Tuning a minibinder against a Bradyrhizobium dienelactone hydrolase domain protein

The target is a dienelactone hydrolase domain-containing protein from Bradyrhizobium, and the binder is a 65-residue minibinder with three helices. Nothing here has been made or assayed, so all structures and binding effects are predictions.

Target sequence: MHRVACTIAAALTVLLSTRLEAETLSFESVVSPSERTAILTGTLSLPPGPGPFPVVVLMHPCGGLDRFGVATLQAHAKNLQAAGFGAFILDSFGPRNLGGGKGCGMEASRFRKDDAFNAKAFLERNPKVSKDNLFALGLSSGGSAAIEIARGTAEARFRAAAAYYPECHAFSPNFAIQSPLLIFVAGNDDWTLPDGCLRAKNIKWVAGAEFDVVEYPNAHHGFDQQRDRPFKYRGHTLAYSPDATADSRKRVIDFFVRHLTDDLKTKMRKDRN

Starting binder: TFREFMDTLVEYYAKKFREGYRFENGLDEDDEDDDEEIDALMEKRYEGLNDDELYEVIRKDMFFI

This is the structural model for those sequences.
């Protein structure tokens, strides 16, 4: 009688050894005004060292953390980590069973801002996280949520927010922001049309905080999502732009660094030298 | 003006509302026969709101793709 040796455990161990800084965490989110609760998850990755680190909350597109959503936000997390930022990939949809495009409905938009603020409060309790250096970065509908986050109260602000191809047509003449906001738009975007954001760039109505819009004239919706070919989804074209991706990643790092607290900015400058 | 802004916003949002409604109800985006029915649903949803109230509701609803 030959006993079959279990070799499965050795393969699992090798797969787990590659990302020692990434940790899946759970926290409670409370949605206003309904006060409904959900237990959400997120993946925190930190640079090496004792910290405290600045952290960016990463907000997925309306498709959720599908294959492209995960890969794109992991690429953002890697870019941020190389610059000394932690990243928290927030899963608003998995715990709510909003996968498979269900999160592209009208009701999904209403909780994204609350999830981000609950994530911020949760991360602020982590001793490795710099409490005054929480940033937000969102893609598509997550980018629209980042705009609403930038409107946050002085009491509960993110340090700064960045939005990739968000919906901007609700930027009114009276729209005010409380946090610095950087928006990236694609000139050939046929899903979230760039004209709302481009119009907002030229209006002198933004009070008190840095606001800018960067256009990539030849890019499409989802230009930072790596794809081999243009892809049609619900009548809309998504296409990767390596040049727009690289430029936007440099710009968003420079933007977040400018908005670090003075003490953390000094610490990170010394560490680089 | 704010009135002119609202007229433009409502026209744009009607297109987004149709797209979202068709998606949520499994409707074909190619079939324009439903547009009048969907537009009537949008009008009923926001019925009786003044421009300030309508702006706030549309702003919150526009975060979907």
């Amino acid at each position: 009688m030959h006993r079959v040796a279990c070799t499965i455990a050795a393969a699992l161990t090798v797969l787990l050894s590659t990302r020692l800084e990434a940790e899946t965490l759970s926290f409670e989110s409370v949605v206003s005004p309904s006060e409904r609760t959900a237990i959400l998850t997120g993946t925190l990755s930190l640079p090496p060292g004792p910290g405290p680190f600045p952290v960016v909350v990463l907000m997925h597109p309306c498709g959720g953390l599908d294959r492209f959503g995960v890969a794109t936000l992991q690429a953002h997390a890697k870019n941020l980590q190389a610059a000394g930022f932690g990243a928290f990939i927030l899963d608003s949809f998995g715990p709510r069973n909003l996968g498979g495009g269900k999160g592209c409905g009208m009701e999904a938009s209403r909780f994204r801002k609350d999830d981000a603020f609950n994530a911020k409060a949760f991360l602020e309790r982590n001793p490795k996280v710099s409490k005054d250096n929480l940033f937000a970065l969102g893609l598509s509908s997550g980018g629209s949520a980042a705009i609403e986050i930038a409107r946050g109260t002085a009491e509960a602000r993110f340090r700064a927010a960045a939005a990739y191809y968000p919906e901007c047509h609700a930027f009114s003449p009276n729209f005010a922001i409380q946090s610095p906001l950087l928006i990236f738009v694609a000139g050939n975007d046929d899903w979230t049309l760039p004209d709302g954001c481009l119009r907002a760039k030229n209006i002198k109505w933004v009070a008190g905080a840095e606001f800018d819009v960067v256009e990539y004239p030849n890019a499409h919706h989802g230009f930072d999502q790596q794809r081999d070919r243009p892809f049609k989804y619900r009548g809309h074209t998504l296409a990767y732009s390596p040049d727009a991706t690289a430029d936007s990643r440099k710009r968003v790092i420079d933007f977040f660094v400018r908005h670090l607290t003075d003490d953390l900015k000094t610490k990170m400058r010394k560490d680089r030298n | 003006t704010f009135r002119e802004f609202m007229d433009t916003l409502v026209e744009y949002y009607a297109k987004k509302f149709r797209e979202g409604y068709r998606f949520e109800n499994g409707l074909d985006e190619d079939d324009e026969d439903d547009d009048e029915e969907i537009d009537a649903l949008m009008e009923k949803r926001y019925e009786g709101l003044n421009d300030d109230e309508l702006y706030e509701v549309i702003r919150k609803d526009m975060f979907f793709i």

The site is mostly helix and loop. It takes in the target's C104 to R110, a helical stretch from S141 to R151, the loop from E167 to F175, W191 to L193, and Y233 to H236. Every target residue I mention is numbered above 100, so lower numbers belong to the binder, which meets the site mainly through helices 1 and 3. Each step is compared with the template, meaning the best design so far.

We begin in helix 1 with F23→M/E24→T, which is predicted to be a stronger binder than the starting design. F23 lies against the target's C104 and R234, and M23 keeps both while also reaching W191 and Y233. Position 24 trades G105 for K102. A flexible methionine may fit here better than a rigid ring, though either substitution could be responsible. This becomes the template.

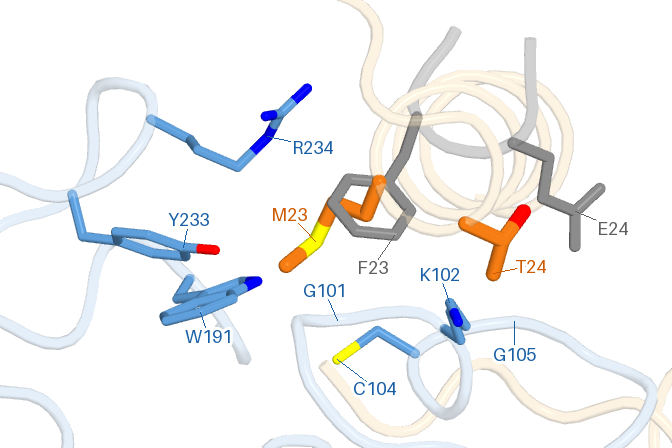
F23→M/E24→T beside the target's K102, C104, G105, W191, Y233 and R234, with old side chains gray, new ones orange and target residues blue. Dashes in these pictures mark polar contacts in a single prediction; some don't hold up in repeat predictions, and the text doesn't count them.

Predicted binding after E11→P/Y55→H is weaker. Y55, in helix 3, rests on A170 and S172 and hydrogen bonds to the A170 backbone, whereas the shorter histidine holds no lasting contact. F5 loses the same loop. Position 11 is off the interface, but a proline could disturb helix 1, so both substitutions are suspects. The template stays.

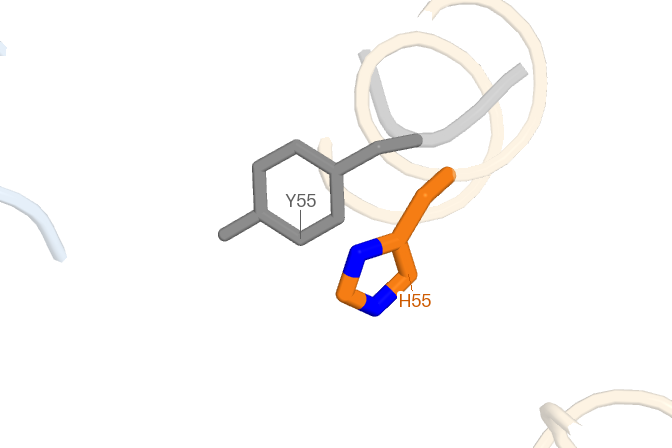
Y55→H, with the old binder overlaid on the new pose.

With K15→P, the binder likely ranks above the template. Neither residue at this helix 1 position makes steady contact with the target. Elsewhere, E19 settles against W191 and M62 against H169, while Y55 leaves S172. Proline usually strains a helix, and here it may shift the neighbouring side chains usefully, but that is only a guess. P15 is carried forward.

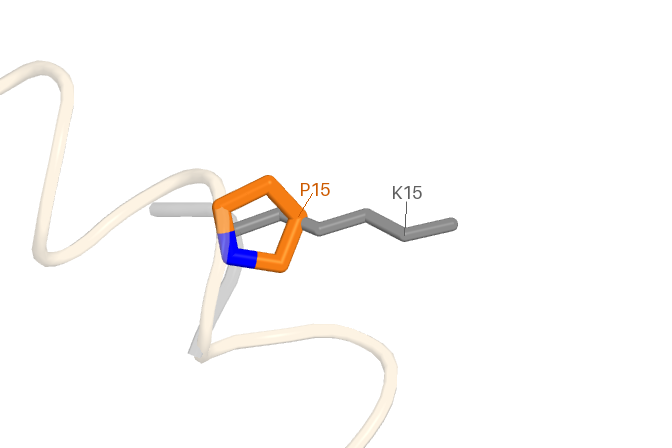
K15→P in helix 1 of the binder.

Under T24→E/F63→A, interaction with the target is expected to be favoured. The restored glutamate leaves K102 and C104 for G105 and E107, hydrogen bonding to the E107 backbone despite the like charges. In helix 3, A63 keeps the phenylalanine's contact with S144 but gives up E148, and the terminal I65 now reaches E167. The ring seems dispensable, and T24 may have been a passenger earlier, though neither substitution is tested alone. Both are kept.

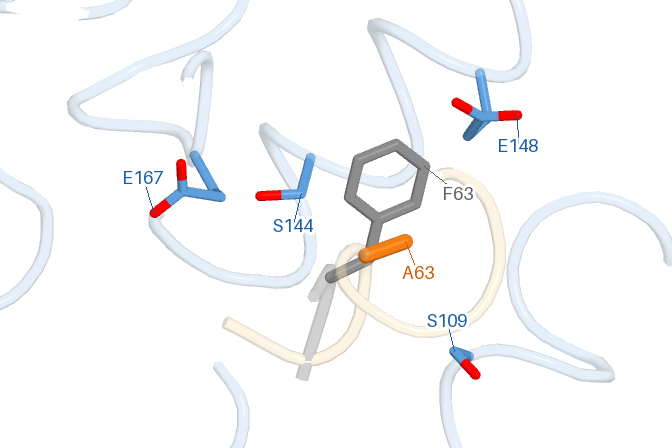
F63→A with the target's S109, S144, E148 and E167.

Under G20→M/R45→F, the modelled affinity drops sharply. G20, in helix 1, only grazes C104 and G105, while methionine lies against M106. R45, in helix 2, loses its own M106 contact on becoming phenylalanine. M23 also slips off Y233, and R59 off F175. Added bulk at position 20 may push the binder out of place, or the loss of the arginine may matter more. Neither is kept.

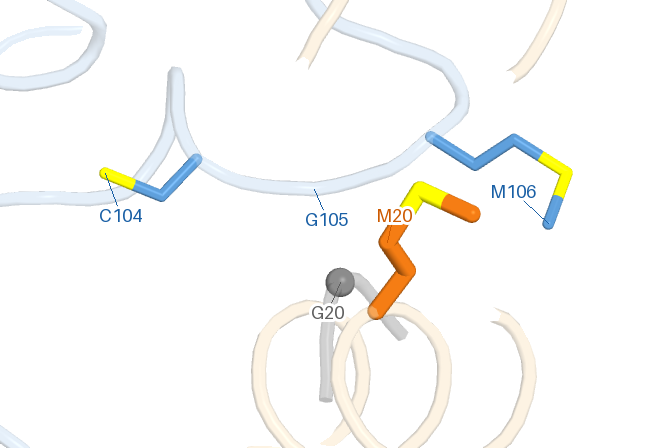
G20→M with the target's C104, G105 and M106.

In simulations of the complex, the D7→K/E11→P variant binds far less favourably than the template. Neither helix 1 position engages the target before or after. K16 gains a salt bridge to E167, while A63 leaves S144 and I65 moves from E167 to W191, which hardly explains so large a drop. Both variants with P11 fall behind, so helix distortion is plausible, whatever proline does at position 15. The template is unchanged.

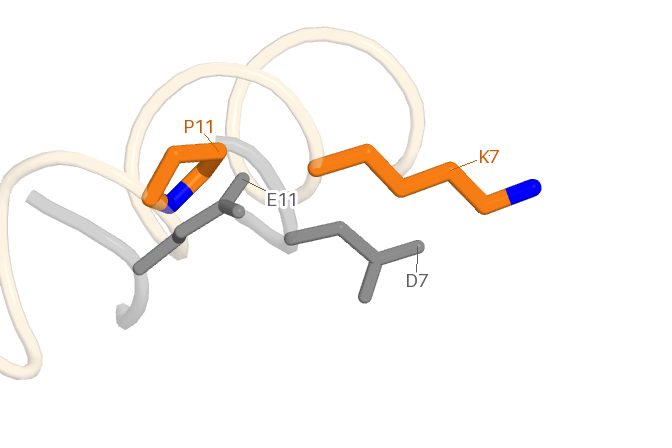
D7→K/E11→P in helix 1 of the binder.

K16→Q/R22→Y is predicted to be a much weaker binder than the template. K16 donates a hydrogen bond to the W191 backbone, and R22, further along helix 1, just brushes R234. The variant cannot be placed reliably on the target, so there are no new contacts to read. Glutamine may lack the reach or charge for the lysine's job, but the tyrosine could contribute too. Both are dropped.

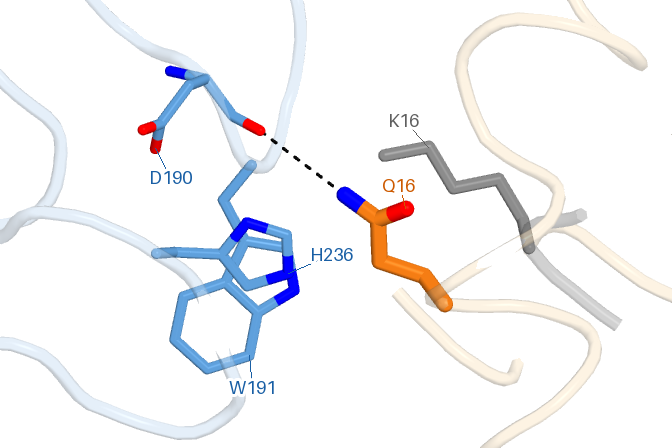
K16→Q with the target's D190, W191 and H236.

Computed binding after M23→W/R45→D is far weaker. Tryptophan keeps C104, Y233 and R234 but swaps W191 for G101, and the backbone of the binder's L27 loses its hydrogen bond to R234. The indole may be too bulky. D45 ought to suit the target's R110 better than arginine does, yet it makes no stable contact and M106 is given up. The template keeps M23 and R45.

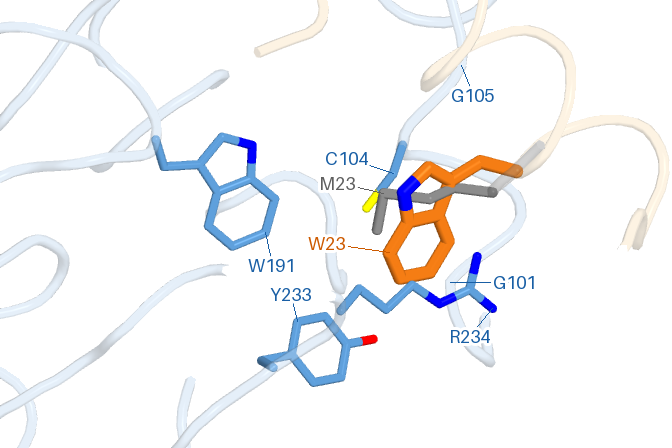
M23→W with the target's G101, C104, G105, W191, Y233 and R234.

With M62→K, the binder likely ranks far below the template. M62, in helix 3, lies against E167, so lysine looks like a chance at a salt bridge, but no trustworthy binding mode emerges. Perhaps the position is too enclosed for a charge and needs a nonpolar chain. M62 stays.

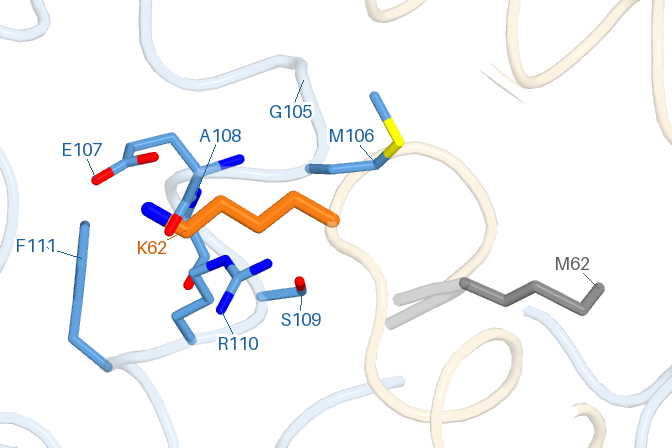
M62→K overlaid on the template's pose, with the target's G105 through F111.

Under L9→N/K16→L, interaction is expected to be strongly disfavoured. In the template, helix 1 sets L9 against H169 and bonds K16 to the W191 backbone, while the variant's placement is too uncertain to interpret. Asparagine offers little hydrophobic surface, and a leucine side chain cannot hydrogen bond. Both replacements of K16 end this way, which suggests the lysine matters, although each has a companion substitution. Neither change is kept.

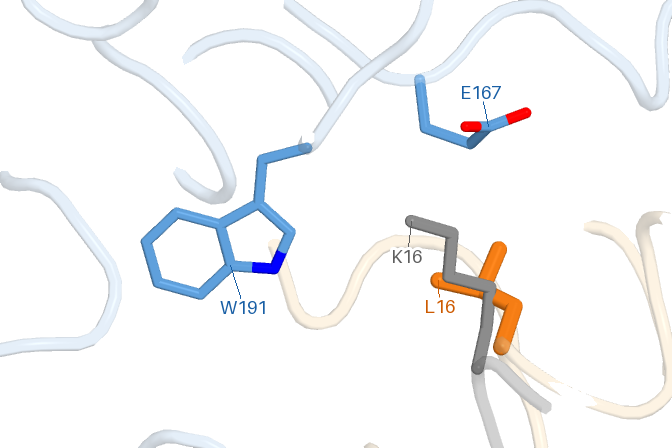
K16→L with the target's E167 and W191.

Under M23→E/E56→P, predicted affinity falls a long way. E23 forms a salt bridge with R234 and stays on C104, but abandons W191 and Y233. P56 removes a glancing contact with R151 and may distort helix 3, where Y55 stops resting on A170 and R59 leaves F175. The new charge pair apparently cannot offset these losses, and the template stands.

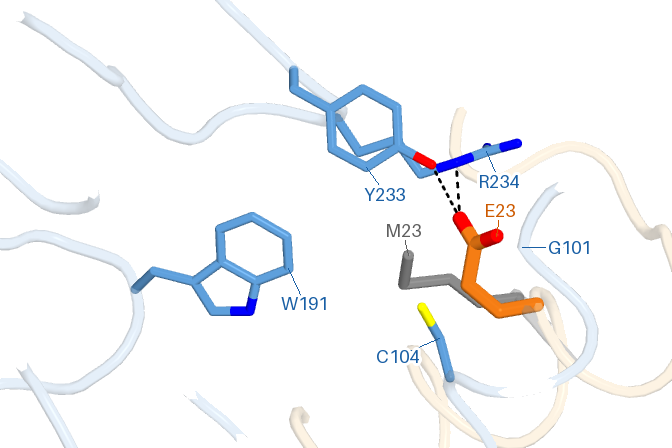
M23→E with the target's G101, C104, W191, Y233 and R234.

In simulations, Y12→H/M23→F binds much less favourably than the template. Y12, in helix 1, hydrogen bonds to E167 and H169 and nestles against both and L193. The variant finds no convincing position on the target. Since the starting design docks with F23, I suspect the histidine, which may be too short to replace the phenol. Both are discarded.

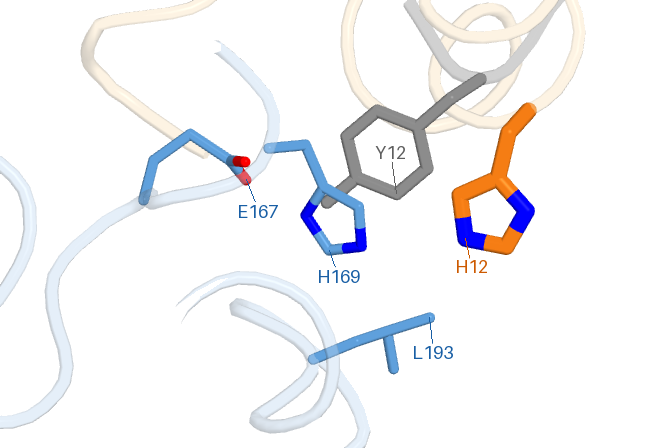
Y12→H overlaid on the template's pose, with the target's E167, H169 and L193.

M62→L is predicted to be a weaker binder than the template. Leucine still contacts E167, and Y13 picks up M106, but A63 loses S144 and I65 loses E167. The branched chain may unsettle the binder's C-terminal end. Given the lysine result, this position seems to care about both nonpolar character and shape. Methionine remains.

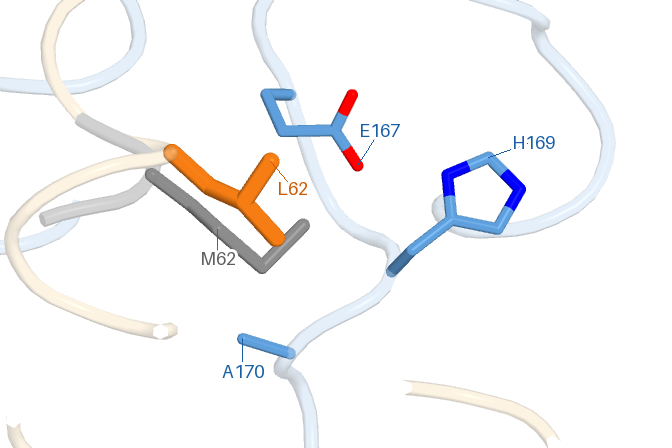
M62→L with the target's E167, H169 and A170.

Modelled binding after Y12→N/Y55→I is much weaker. N12 only skims H169 and I55 only skims A170, so the hydrogen bonds of both tyrosines are gone, and L9 comes off H169 as well. The tyrosines probably grip this target loop from helices 1 and 3, although their shares cannot be separated. The template retains both.

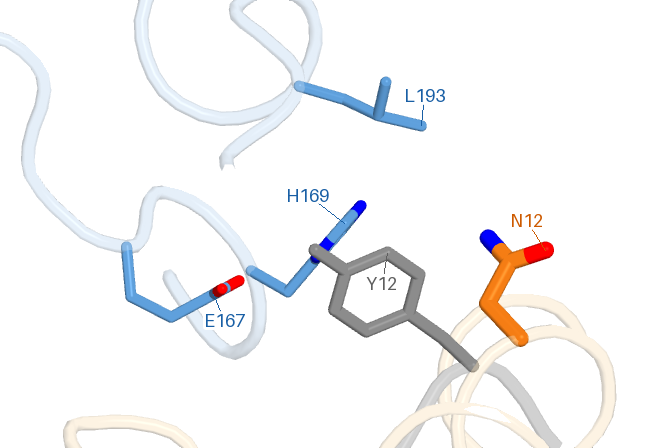
Y12→N with the target's E167, H169 and L193.

With E19→S/R59→Y, the binder likely ranks far below the template. In helix 1, serine loses the glutamate's hydrogen bond and packing with H236, and merely brushes R234. In helix 3, tyrosine keeps the arginine's neighbours E148, R151, A170 and F175, but the E148 salt bridge becomes a hydrogen bond. Relieving the like-charge approach to R151 does not appear to compensate. Neither is adopted.

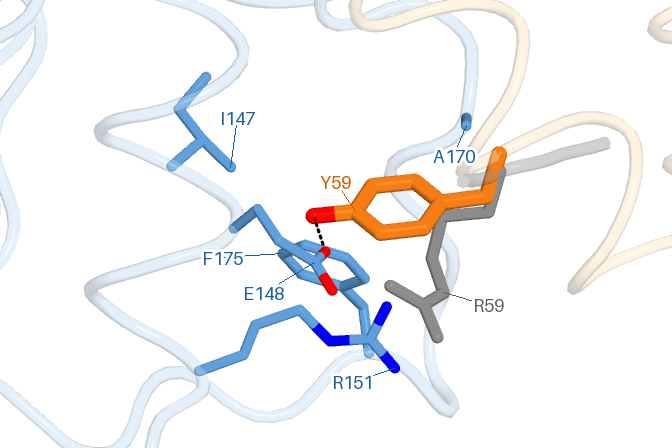
R59→Y with the target's I147, E148, R151, A170 and F175.

Under V10→I/F17→H, both in helix 1, interaction is expected to be favoured. Position 10 stays off the interface, and histidine only grazes the M106 that F17 leans on. The gains come elsewhere: L9 reaches A170, E19 hydrogen bonds to W191, and the I65 backbone bonds to S144 as A63 leaves it. The binder may be seating itself differently, but the local contacts do not say why. Both are carried forward.

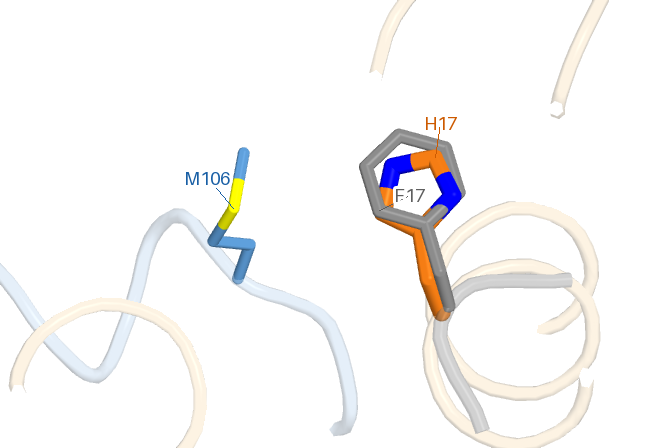
F17→H with the target's M106.

That makes the best design V10→I/K15→P/F17→H/F23→M/F63→A, with E24 back as it began. It is predicted to bind far better than the starting design, with a confidently modelled interface.

Final binder: TFREFMDTLIEYYAPKHREGYRMENGLDEDDEDDDEEIDALMEKRYEGLNDDELYEVIRKDMAFI

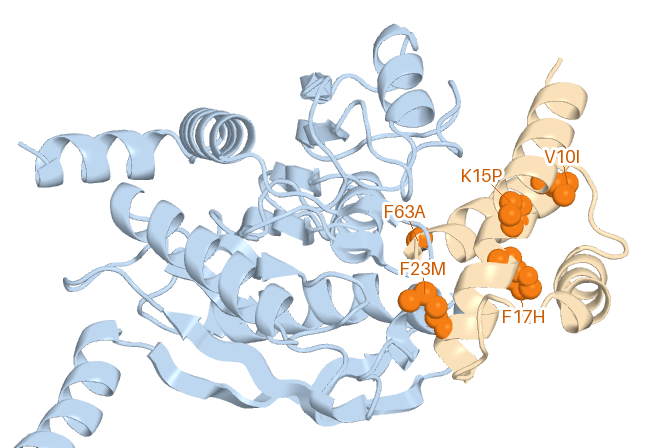
The whole final complex, with the target pale blue, the binder pale orange and side chains that differ from the start as orange spheres.

The predictions favour a binder that holds the target's E167 to S172 loop with tyrosines at 12 and 55, supported by nonpolar F5 and L9 and an unbranched methionine at 62. Along helix 1 they favour lysine at 16 for the W191 backbone, glutamate at 19 for W191 and H236, and methionine at 23 for C104, Y233 and R234. R59 pairs with E148, while E24, R45, D61 and F64 cover the C104 to E107 stretch. Large aromatics seem unnecessary at 17 and 63. Most of these preferences come from paired substitutions, and only positions 15 and 62 are tested alone.

The computed results argue against lysine or leucine at 62 and, less directly, against shortening the tyrosines, replacing K16 or R45, adding bulk at 20, or putting tryptophan or glutamate at 23. Proline is favoured at 15, but appears only in poorer variants at 11 and 56. A tempting charge pair is no reason by itself to give up existing packing on this target.